Side-chain changes in a nanobody against a UPF0102 protein

The target is the UPF0102 protein SAMN05444166_5756: MNPIVRAALNRLLGSRGERHAARYLREQGFRILAKGYRTPLGEIDLIARDGDVLVFVEVKSRRQGQPAEAVTLEKQRRLTMAALQFLARHRLLENQQARFDVVAIVWPDDRKAPTVEHFRNAFEAVGRGQMFR

The starting binder is a nanobody (VHH): QVQLVESGGGLVQAGGSLRLSCAASGFVSIIYLMNWFRRAPGKEREFVAAIDTGRGTPFYTDSVQGRFTISRDHAKNTVSLQMNSLRPEDTAVYYCAAMSIIGNRAYVYWGQGTRVTVSA

Folding the sequences together gives this model.
């Protein structure tokens, strides 16, 4: 397969996963605020509200039968930093409850709808160090 | 419970340089991110630069990339912003901000700000 065609297919599959995750979250009563939110500190796949709680969502896709892969510590750190940037930019600090969710899209064999695994509070904030002291 | 004190602001000609400093005190071990924001007259406060307290990774808004450098001084709980090649549009009050997360809430601690004026 042509490398250019393979790269385009990978981008399409990622977009499919994010679209399915957004649809799932809307069906669960979430309000989607942003998709593909980029900051200098990192990228967030979806940002949504679950009632009064702001939810930063990492979307993962896998094929049925493959083992689920955890969000790496480095990705958790980048998501934490990007979330802080979002909160500061939109003046939501101090009064906004927030959490990190993972939405896994599990693709079965062709032509069937994917299943969704939604992990609420998938990880706590990461990245505090001892830069001071 | 975190206190921040900025210094280093002033008047400078376009093309010049300034170095801002932000000294942190109090319960600094809870801080995830040290930031510089700025507010130009009539505008909203905007992000300029940040440095995380874990790895010390710097981050910049596009308009200052390559001109500004954020760094830390371990000896004094201080974060600095070296501003080179200053332009009149960099004129603003610059604020240091420390961001923490406790439980499921994020908190910000702001300094009082230091004024930077870049004349043509």
């Amino acid at each position: 397969m042509n490398p250019i065609v393979r790269a385009a297919l990978n981008r399409l599959l990622g977009s499919r996963g994010e679209r399915h995750a957004a649809r799932y979250l809307r069906e669960q009563g979430f309000r989607i605020l942003a998709k593909g939110y980029r900051t200098p500190l990192g990228e967030i796949d979806l940002i949504a509200r679950d009632g009064d709680v702001l939810v930063f969502v990492e979307v993962k896709s896998r094929r049925q039968g493959q083992p689920a892969e955890a969000v790496t510590l480095e990705k958790q750190r980048r998501l934490t930093m990007a979330a802080l940037q979002f909160l500061a930019r939109h003046r939501l600090l101090e009064n906004q409850q927030a959490r990190f969710d993972v939405v896994a899209i599990v693709w079965p064999d062709d032509r069937k709808a994917p299943t969704v695994e939604h992990f609420r509070n998938a990880f706590e904030a990461v990245g505090r160090g001892q830069m001071f002291r | 419970q975190v206190q921040l004190v900025e210094s280093g602001g002033g008047l400078v000609q376009a093309g010049g340089s300034l170095r801002l400093s932000c000294a942190a005190s109090g319960f600094v071990s809870i801080i995830y991110l040290m930031n510089w924001f700025r507010r130009a007259p009539g505008k909203e406060r905007e992000f300029v630069a940040a440095i995380d307290t874990g790895r010390g990774t710097p981050f910049y808004t596009d308009s200052v990339q390559g001109r500004f450098t954020i760094s830390r001084d371990h000896a004094k709980n201080t974060v600095s912003l070296q501003m080179n090649s200053l332009r009149p549009e960099d004129t603003a009050v610059y604020y240091c901000a420390a961001m923490s997360i406790i439980g499921n809430r994020a908190y910000v601690y702001w300094g009082q700000g230091t004024r930077v004026t870049v004349s043509a």

The site centres on a helical stretch of the target, with charged E74 and R77 at one end and nonpolar M81, L84, L87 and A88 further along. Around it lie the target's P40 and L41 loop, a loop from R91 to Q97, a strand from A98 to F100, and a tail from A125 onward. The nanobody meets this surface with its three binding loops, CDR1 to CDR3, and part of its framework. Residues are numbered sequentially along each chain, without an antibody numbering scheme.

All structures and outcomes here are computed predictions, plausible but untested by experiment. Each round alters the working design, meaning the best variant so far, and is compared with it.

Round 1 tries Y32R + G54K, and the variant ranks worse. In CDR1, Y32 lies against target T80, M81, L84 and A125 to R128, while G54 in CDR2 grazes target G127 and G129. The variant cannot be placed reliably. Long, positive side chains may suit this partly nonpolar patch beside target R128 poorly, though their effects cannot be separated. The starting design stays.

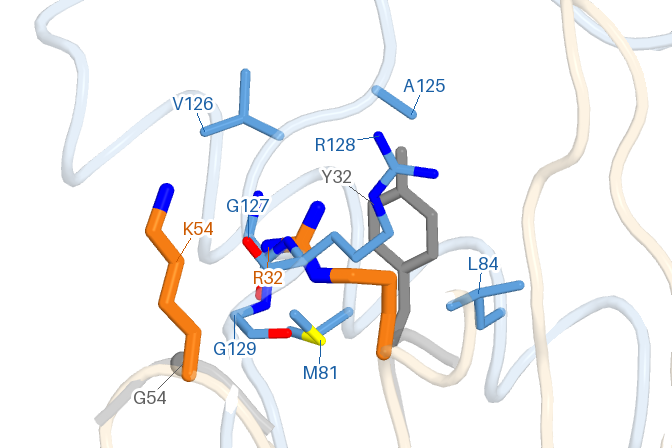
Y32R + G54K overlaid on the earlier pose near target M81, L84 and A125 to G129, with old side chains gray, new ones orange and target residues blue. Throughout, dashed lines are the polar contacts of just the one model drawn; a bond that most other predictions lack is treated as absent in the text.

Round 2 makes Y32H, and predicted affinity increases. Histidine keeps the tyrosine's contacts except for target M81. In CDR3, I101 now reaches target F100, I102 meets target R128, and A106 forms a backbone hydrogen bond with target Q96. The smaller ring may let the neighbouring loop settle closer. Y32H enters the working design.

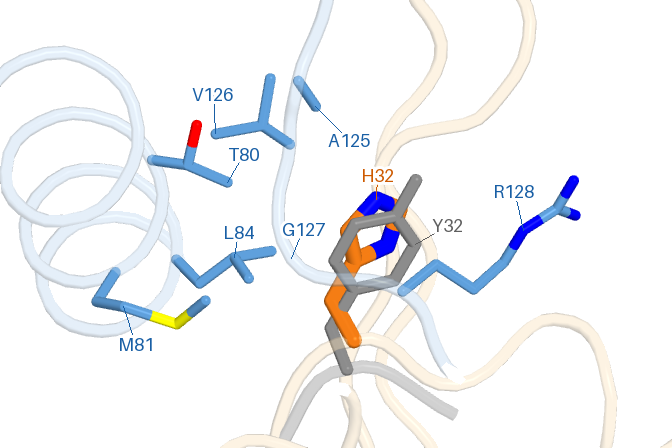
Y32H beside target T80, M81, L84 and A125 to R128.

With N104S + Y107R, round 3 ranks about the same and is not kept. In CDR3, serine loses the hydrogen bond from N104 to target N121 but preserves the backbone bond to target A98, which suggests that the N121 bond is dispensable. Binder position 107 only brushes target N95 with either side chain.

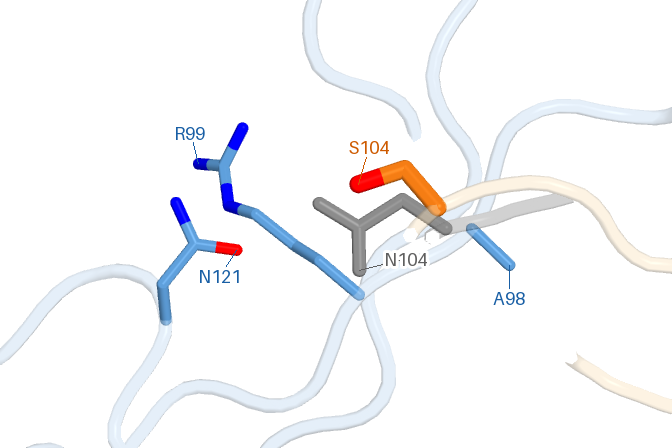
N104S with target A98, R99 and N121.

Round 4, I30P + D52G, is inferior by the score. Binder I30 hardly reaches target R128, whereas proline rests on target G129 and M131. In CDR2, glycine gives up most of the contact D52 has with target M81. The binder shifts, and its H32 loses target V126 and R128. Proline restricts a backbone and glycine loosens it, so either could be responsible.

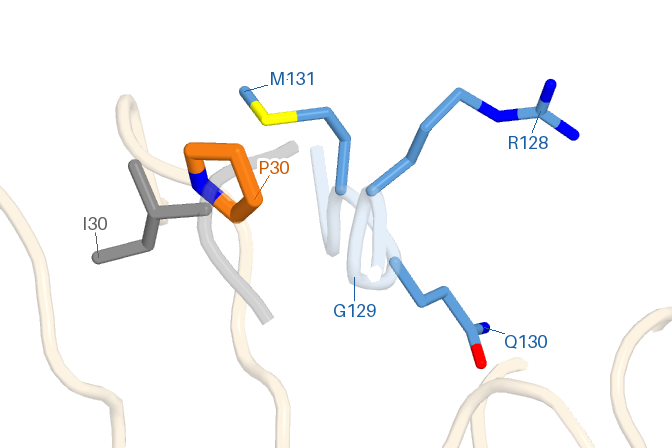
I30P beside target R128 to M131.

Round 5 introduces H32A + R55D, and predicted affinity decreases sharply. No dependable pose emerges, so the explanation rests on the old contacts. Alanine removes the ring lying between target L84 and the tail. In CDR2, R55 forms a salt bridge, a pairing of opposite charges, with target E74, which aspartate would be expected to repel. Both changes may contribute.

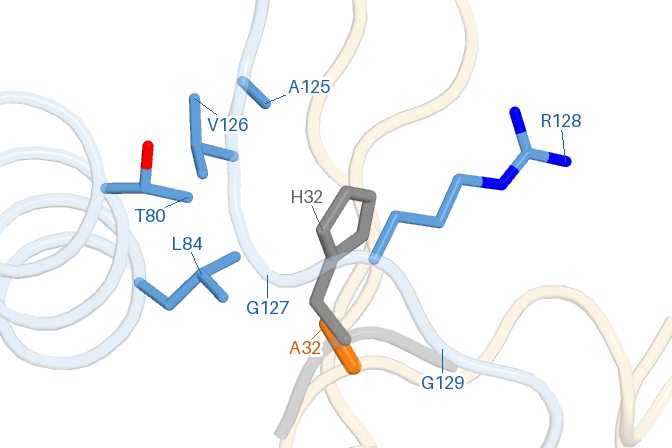
H32A with target T80, L84 and A125 to G129.

In round 6, N104K ranks worse. Binder N104 hydrogen-bonds to target A98 and N121, and the lysine variant has no trustworthy placement. Since serine is tolerated in round 3, losing the N121 bond is an unlikely explanation. Lysine's length, or its positive charge near target R99, is a more plausible one. The working design still carries only Y32H.

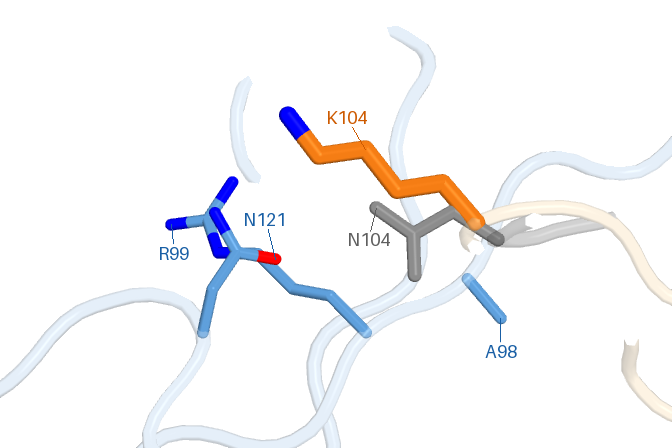
N104K near target A98, R99 and N121.

Round 7 combines L33T + T53W and ranks far better. In CDR1, threonine keeps the leucine's contact with target L84 but releases L41 and M81. In CDR2, tryptophan lies against target G129, replacing a hydrogen bond to that residue's backbone and contacts with target M131 and F132. The binder repositions, bringing its H32 onto target M81 and its framework F37 onto target A88 and L93, while its I31 and M34 leave target F132.

Trading some hold on the tail for packing around the helix may explain the gain, but neither change can be credited alone. Both are carried forward.

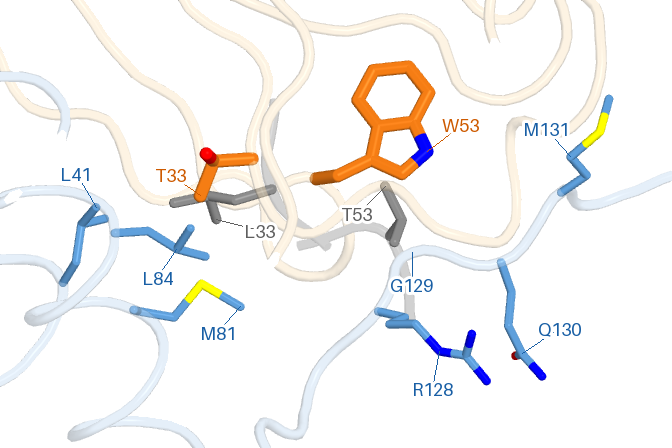
L33T + T53W with target L41, M81, L84 and R128 to M131.

Round 8 tests V28I, leaving predicted affinity essentially unchanged. This CDR1 valine touches target M131, while the slightly larger isoleucine finds no consistent partner. That contact appears to matter little, and valine stays.

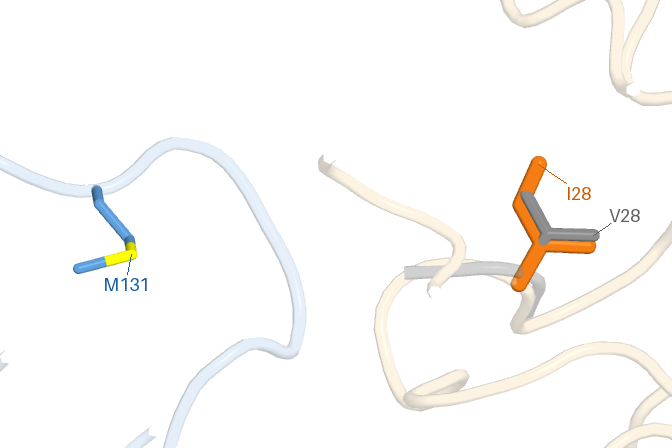
V28I near target M131.

Round 9 brings P58L + M99G, which is far inferior by the score. In CDR3, M99 covers target L84, A88 and L93, whereas glycine scarcely reaches L84. In CDR2, P58 skims target P40 and L41, and leucine makes no lasting contact. The binder moves, and its F37 loses target L93. Stripping methionine from a hydrophobic patch is the likelier cause, although P58L may also contribute.

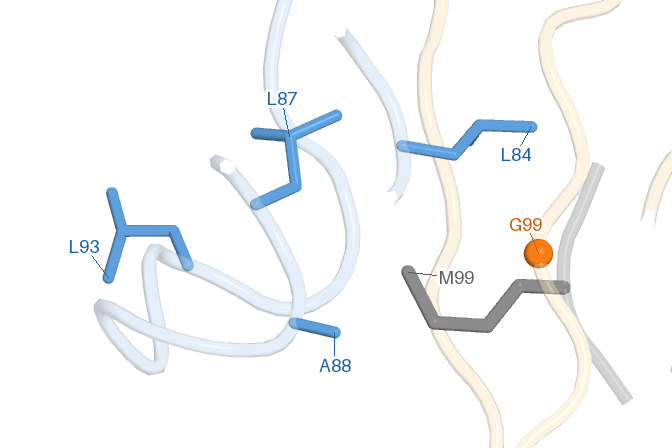
M99G facing target L84, L87, A88 and L93.

In round 10, P58A + A106V is superior by the score. Binder A106 offers only its backbone bond to target Q96. Valine keeps that bond, adds another to target N95, and nestles against target L87, L93 and Q96. At binder position 58, alanine remains as marginal as proline. The contacts point to valine's branched, nonpolar side chain as the source of the gain, though it is not tested alone. Both changes join the working design.

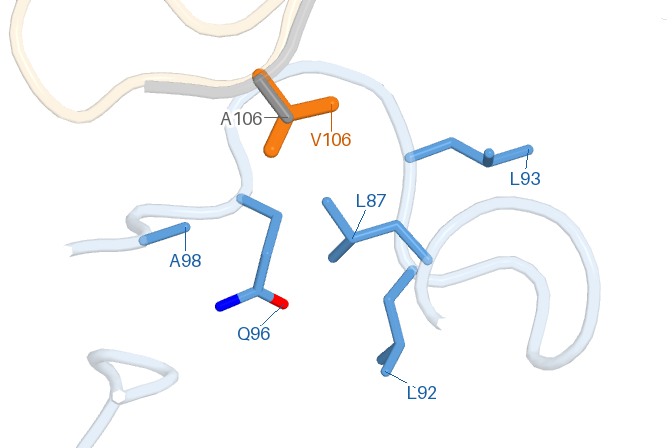
A106V among target L87, L92, L93, Q96 and A98.

Round 11 makes D52K + T57L, and predicted affinity decreases greatly. In the working design, D52 forms a salt bridge with target R77 and touches M81, while T57, also in CDR2, rests on target P40 and L41. The variant's placement is uncertain. Lysine would face the arginine with a like charge, a probable penalty, and the bulkier leucine may add to it.

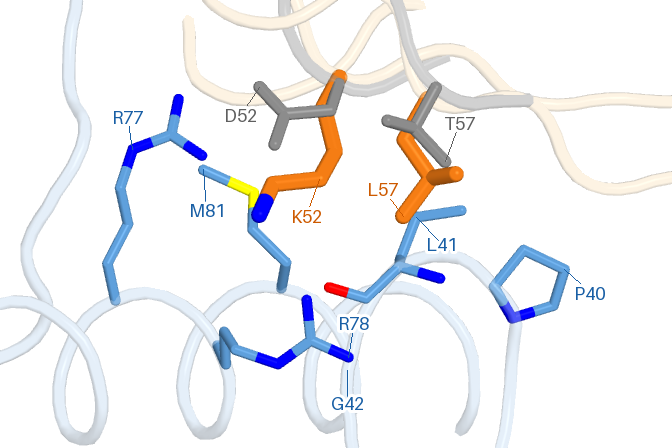
D52K + T57L overlaid on the earlier pose near target P40, L41, R77 and M81.

Round 12, V28I + H32L, is level by the score and is not adopted. Binder position 28 has no stable contact either way. Leucine at 32 retains target L84 and G127 but loses M81 and R128, and binder I31 loses its backbone bond to target G129. A medium-sized nonpolar side chain can apparently stand in for histidine.

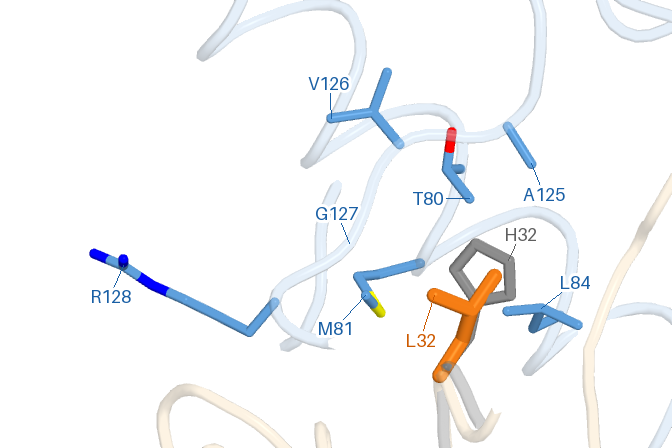
H32L with target T80, M81, L84 and A125 to R128.

Round 13 pairs V28I + F59Y and ranks about the same. Binder position 28 again has no regular partner. In CDR2, F59 lies against target P40, Q85 and R89. Tyrosine keeps P40 and Q85, reaches target T39 and hydrogen-bonds to R89. A new hydrogen bond need not help, perhaps because it replaces bonds to water. Neither change is kept.

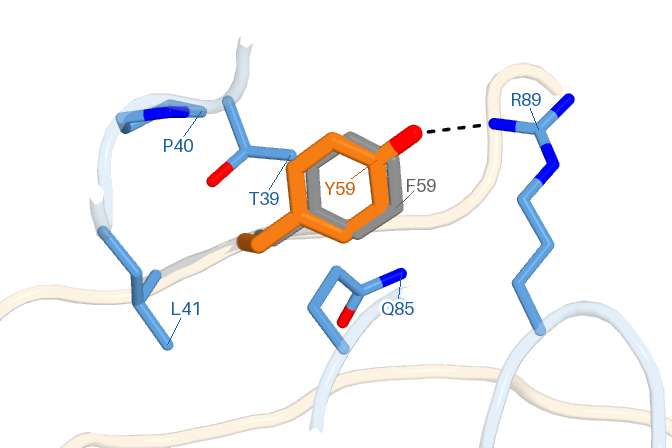
F59Y beside target T39, P40, L41, Q85 and R89.

With R55G + M99E, round 14 ranks far worse, and the model finds no convincing pose. Glycine removes the binder's salt bridge to target E74. Glutamate puts a charge where methionine covers target L84, L87, A88 and L93, and burying a charge without a partner is usually costly. Either change could account for the drop.

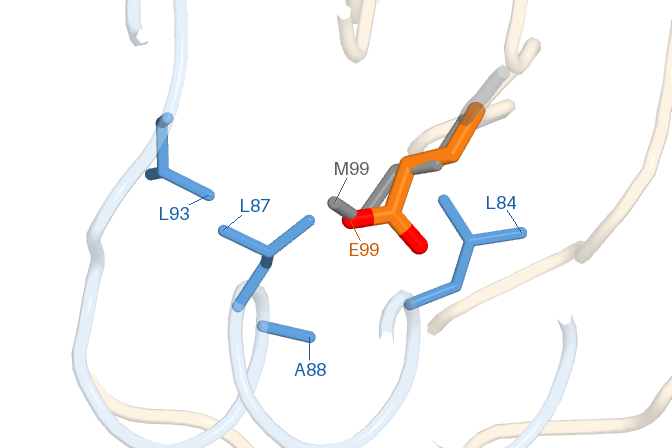
M99E overlaid on the earlier pose at target L84, L87, A88 and L93.

Round 15 tries S29K + D52I, and predicted affinity decreases steeply. In CDR1, S29 has a backbone bond with target G129, which disappears as lysine merely grazes target M131 and F132. Isoleucine at 52 still touches target M81 but cannot pair with R77, and binder R55 also stops packing against that arginine. Nonpolar contact seems a poor substitute for the lost polar interactions.

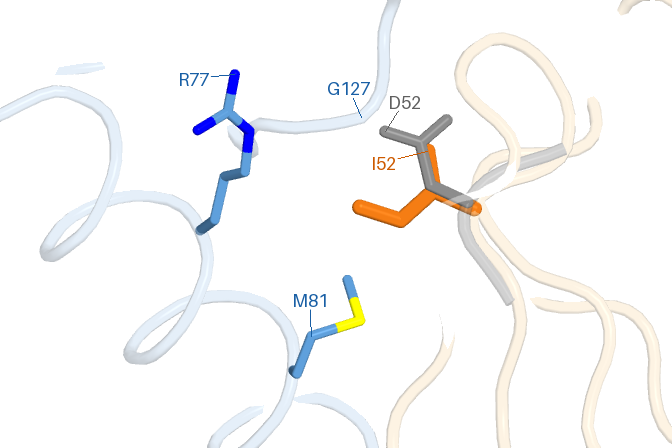
D52I near target R77, M81 and G127, with the old binder overlaid on the new pose.

Round 16, H32E + D52Y, is far inferior by the score and yields no reliable structure. Glutamate would bring a charge to where H32 meets the target's nonpolar M81 and L84, while tyrosine removes the charge that pairs with target R77. Both are plausible mismatches, and their shares are unknown.

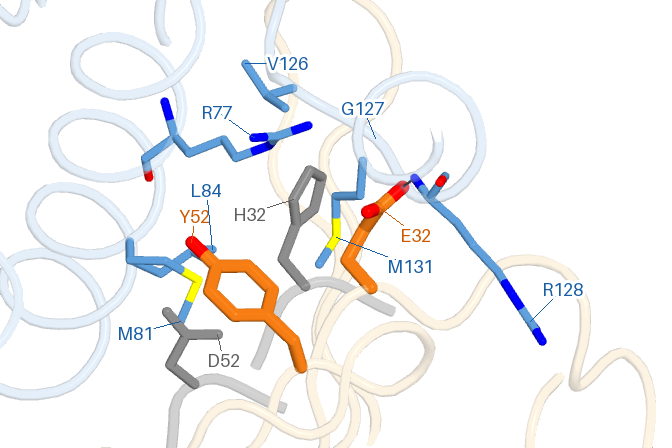
H32E + D52Y with target R77, M81, L84 and V126 to R128.

After T33I + F59Y in round 17, predicted affinity holds about steady. Isoleucine adds target M81 to the threonine's contact with L84, and tyrosine again hydrogen-bonds to target R89. Meanwhile, binder H32 exchanges target M81 for A125 and V126, and binder V106 loses its backbone bond to target N95. Gains and losses may cancel, and the working design stays as it is.

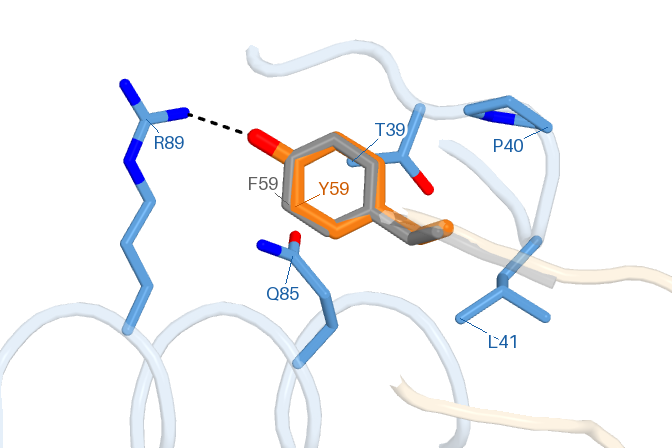
F59Y with target T39, P40, L41, Q85 and R89.

Round 18 makes V28P + D52Y, which ranks far worse. Proline gains a contact with target F132. Tyrosine lies on target M81 and G127 and hydrogen-bonds to the backbone of V126 and G127. However, the salt bridge to target R77 is gone, and binder H32 loses target M81 and G127, as though displaced by the tyrosine. The new contacts apparently do not repay these losses, though proline may carry its own cost.

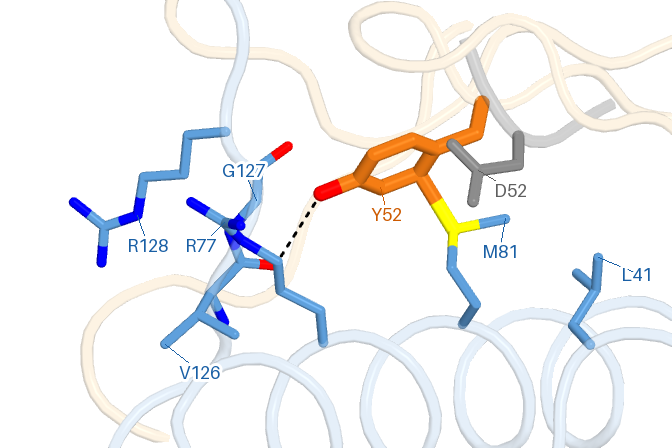
D52Y among target L41, R77, M81 and V126 to R128.

The best design overall is the working design from round 10, carrying Y32H + L33T + T53W + P58A + A106V. It ranks far better than the start, and its interface is predicted with confidence.

Its sequence is: QVQLVESGGGLVQAGGSLRLSCAASGFVSIIHTMNWFRRAPGKEREFVAAIDWGRGTAFYTDSVQGRFTISRDHAKNTVSLQMNSLRPEDTAVYYCAAMSIIGNRVYVYWGQGTRVTVSA

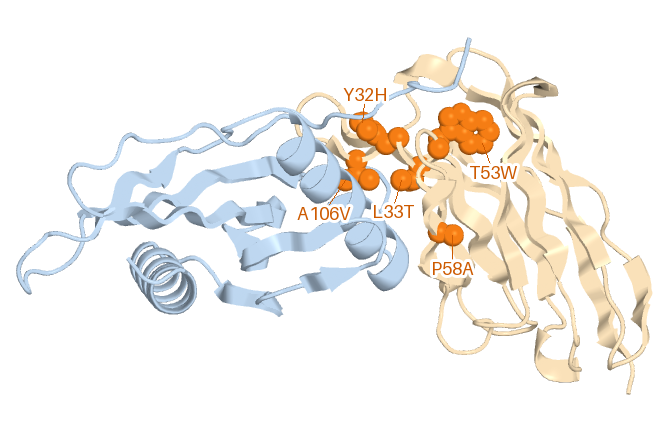
The whole final complex, with the target pale blue, the binder pale orange and side chains that differ from the start as orange spheres.

The predictions favor a binder that covers the target's L84, L87, A88 and L93 with nonpolar side chains. Binder M99, I101 and V106 form this core, supported by F37, F47, V108 and W110. Variants with glycine or glutamate at 99 rank far worse, each alongside another change. Backbone hydrogen bonds border the core, joining binder N104 and V106 to target A98, N95 and Q96, and binder S29 and I31 to target G129. Binder position 104 does better with a small, neutral polar residue than with lysine.

At the charged end of the helix, the predictions favor keeping binder D52 opposite target R77 and binder R55 opposite target E74. Every variant replacing either ranks lower, although none changes them in isolation. Binder position 32 suits a medium-sized side chain against target L84: histidine outranks tyrosine, leucine appears comparable to histidine, and arginine, glutamate and alanine occur only in pairs that rank lower. Threonine at 33 and tryptophan at 53 are favored together, while conservative swaps at 28 and 59 make little difference.

The changes to avoid, by these predictions, are those that hollow out the hydrophobic core, put a charge into it, or give up the salt bridges in exchange for more packing.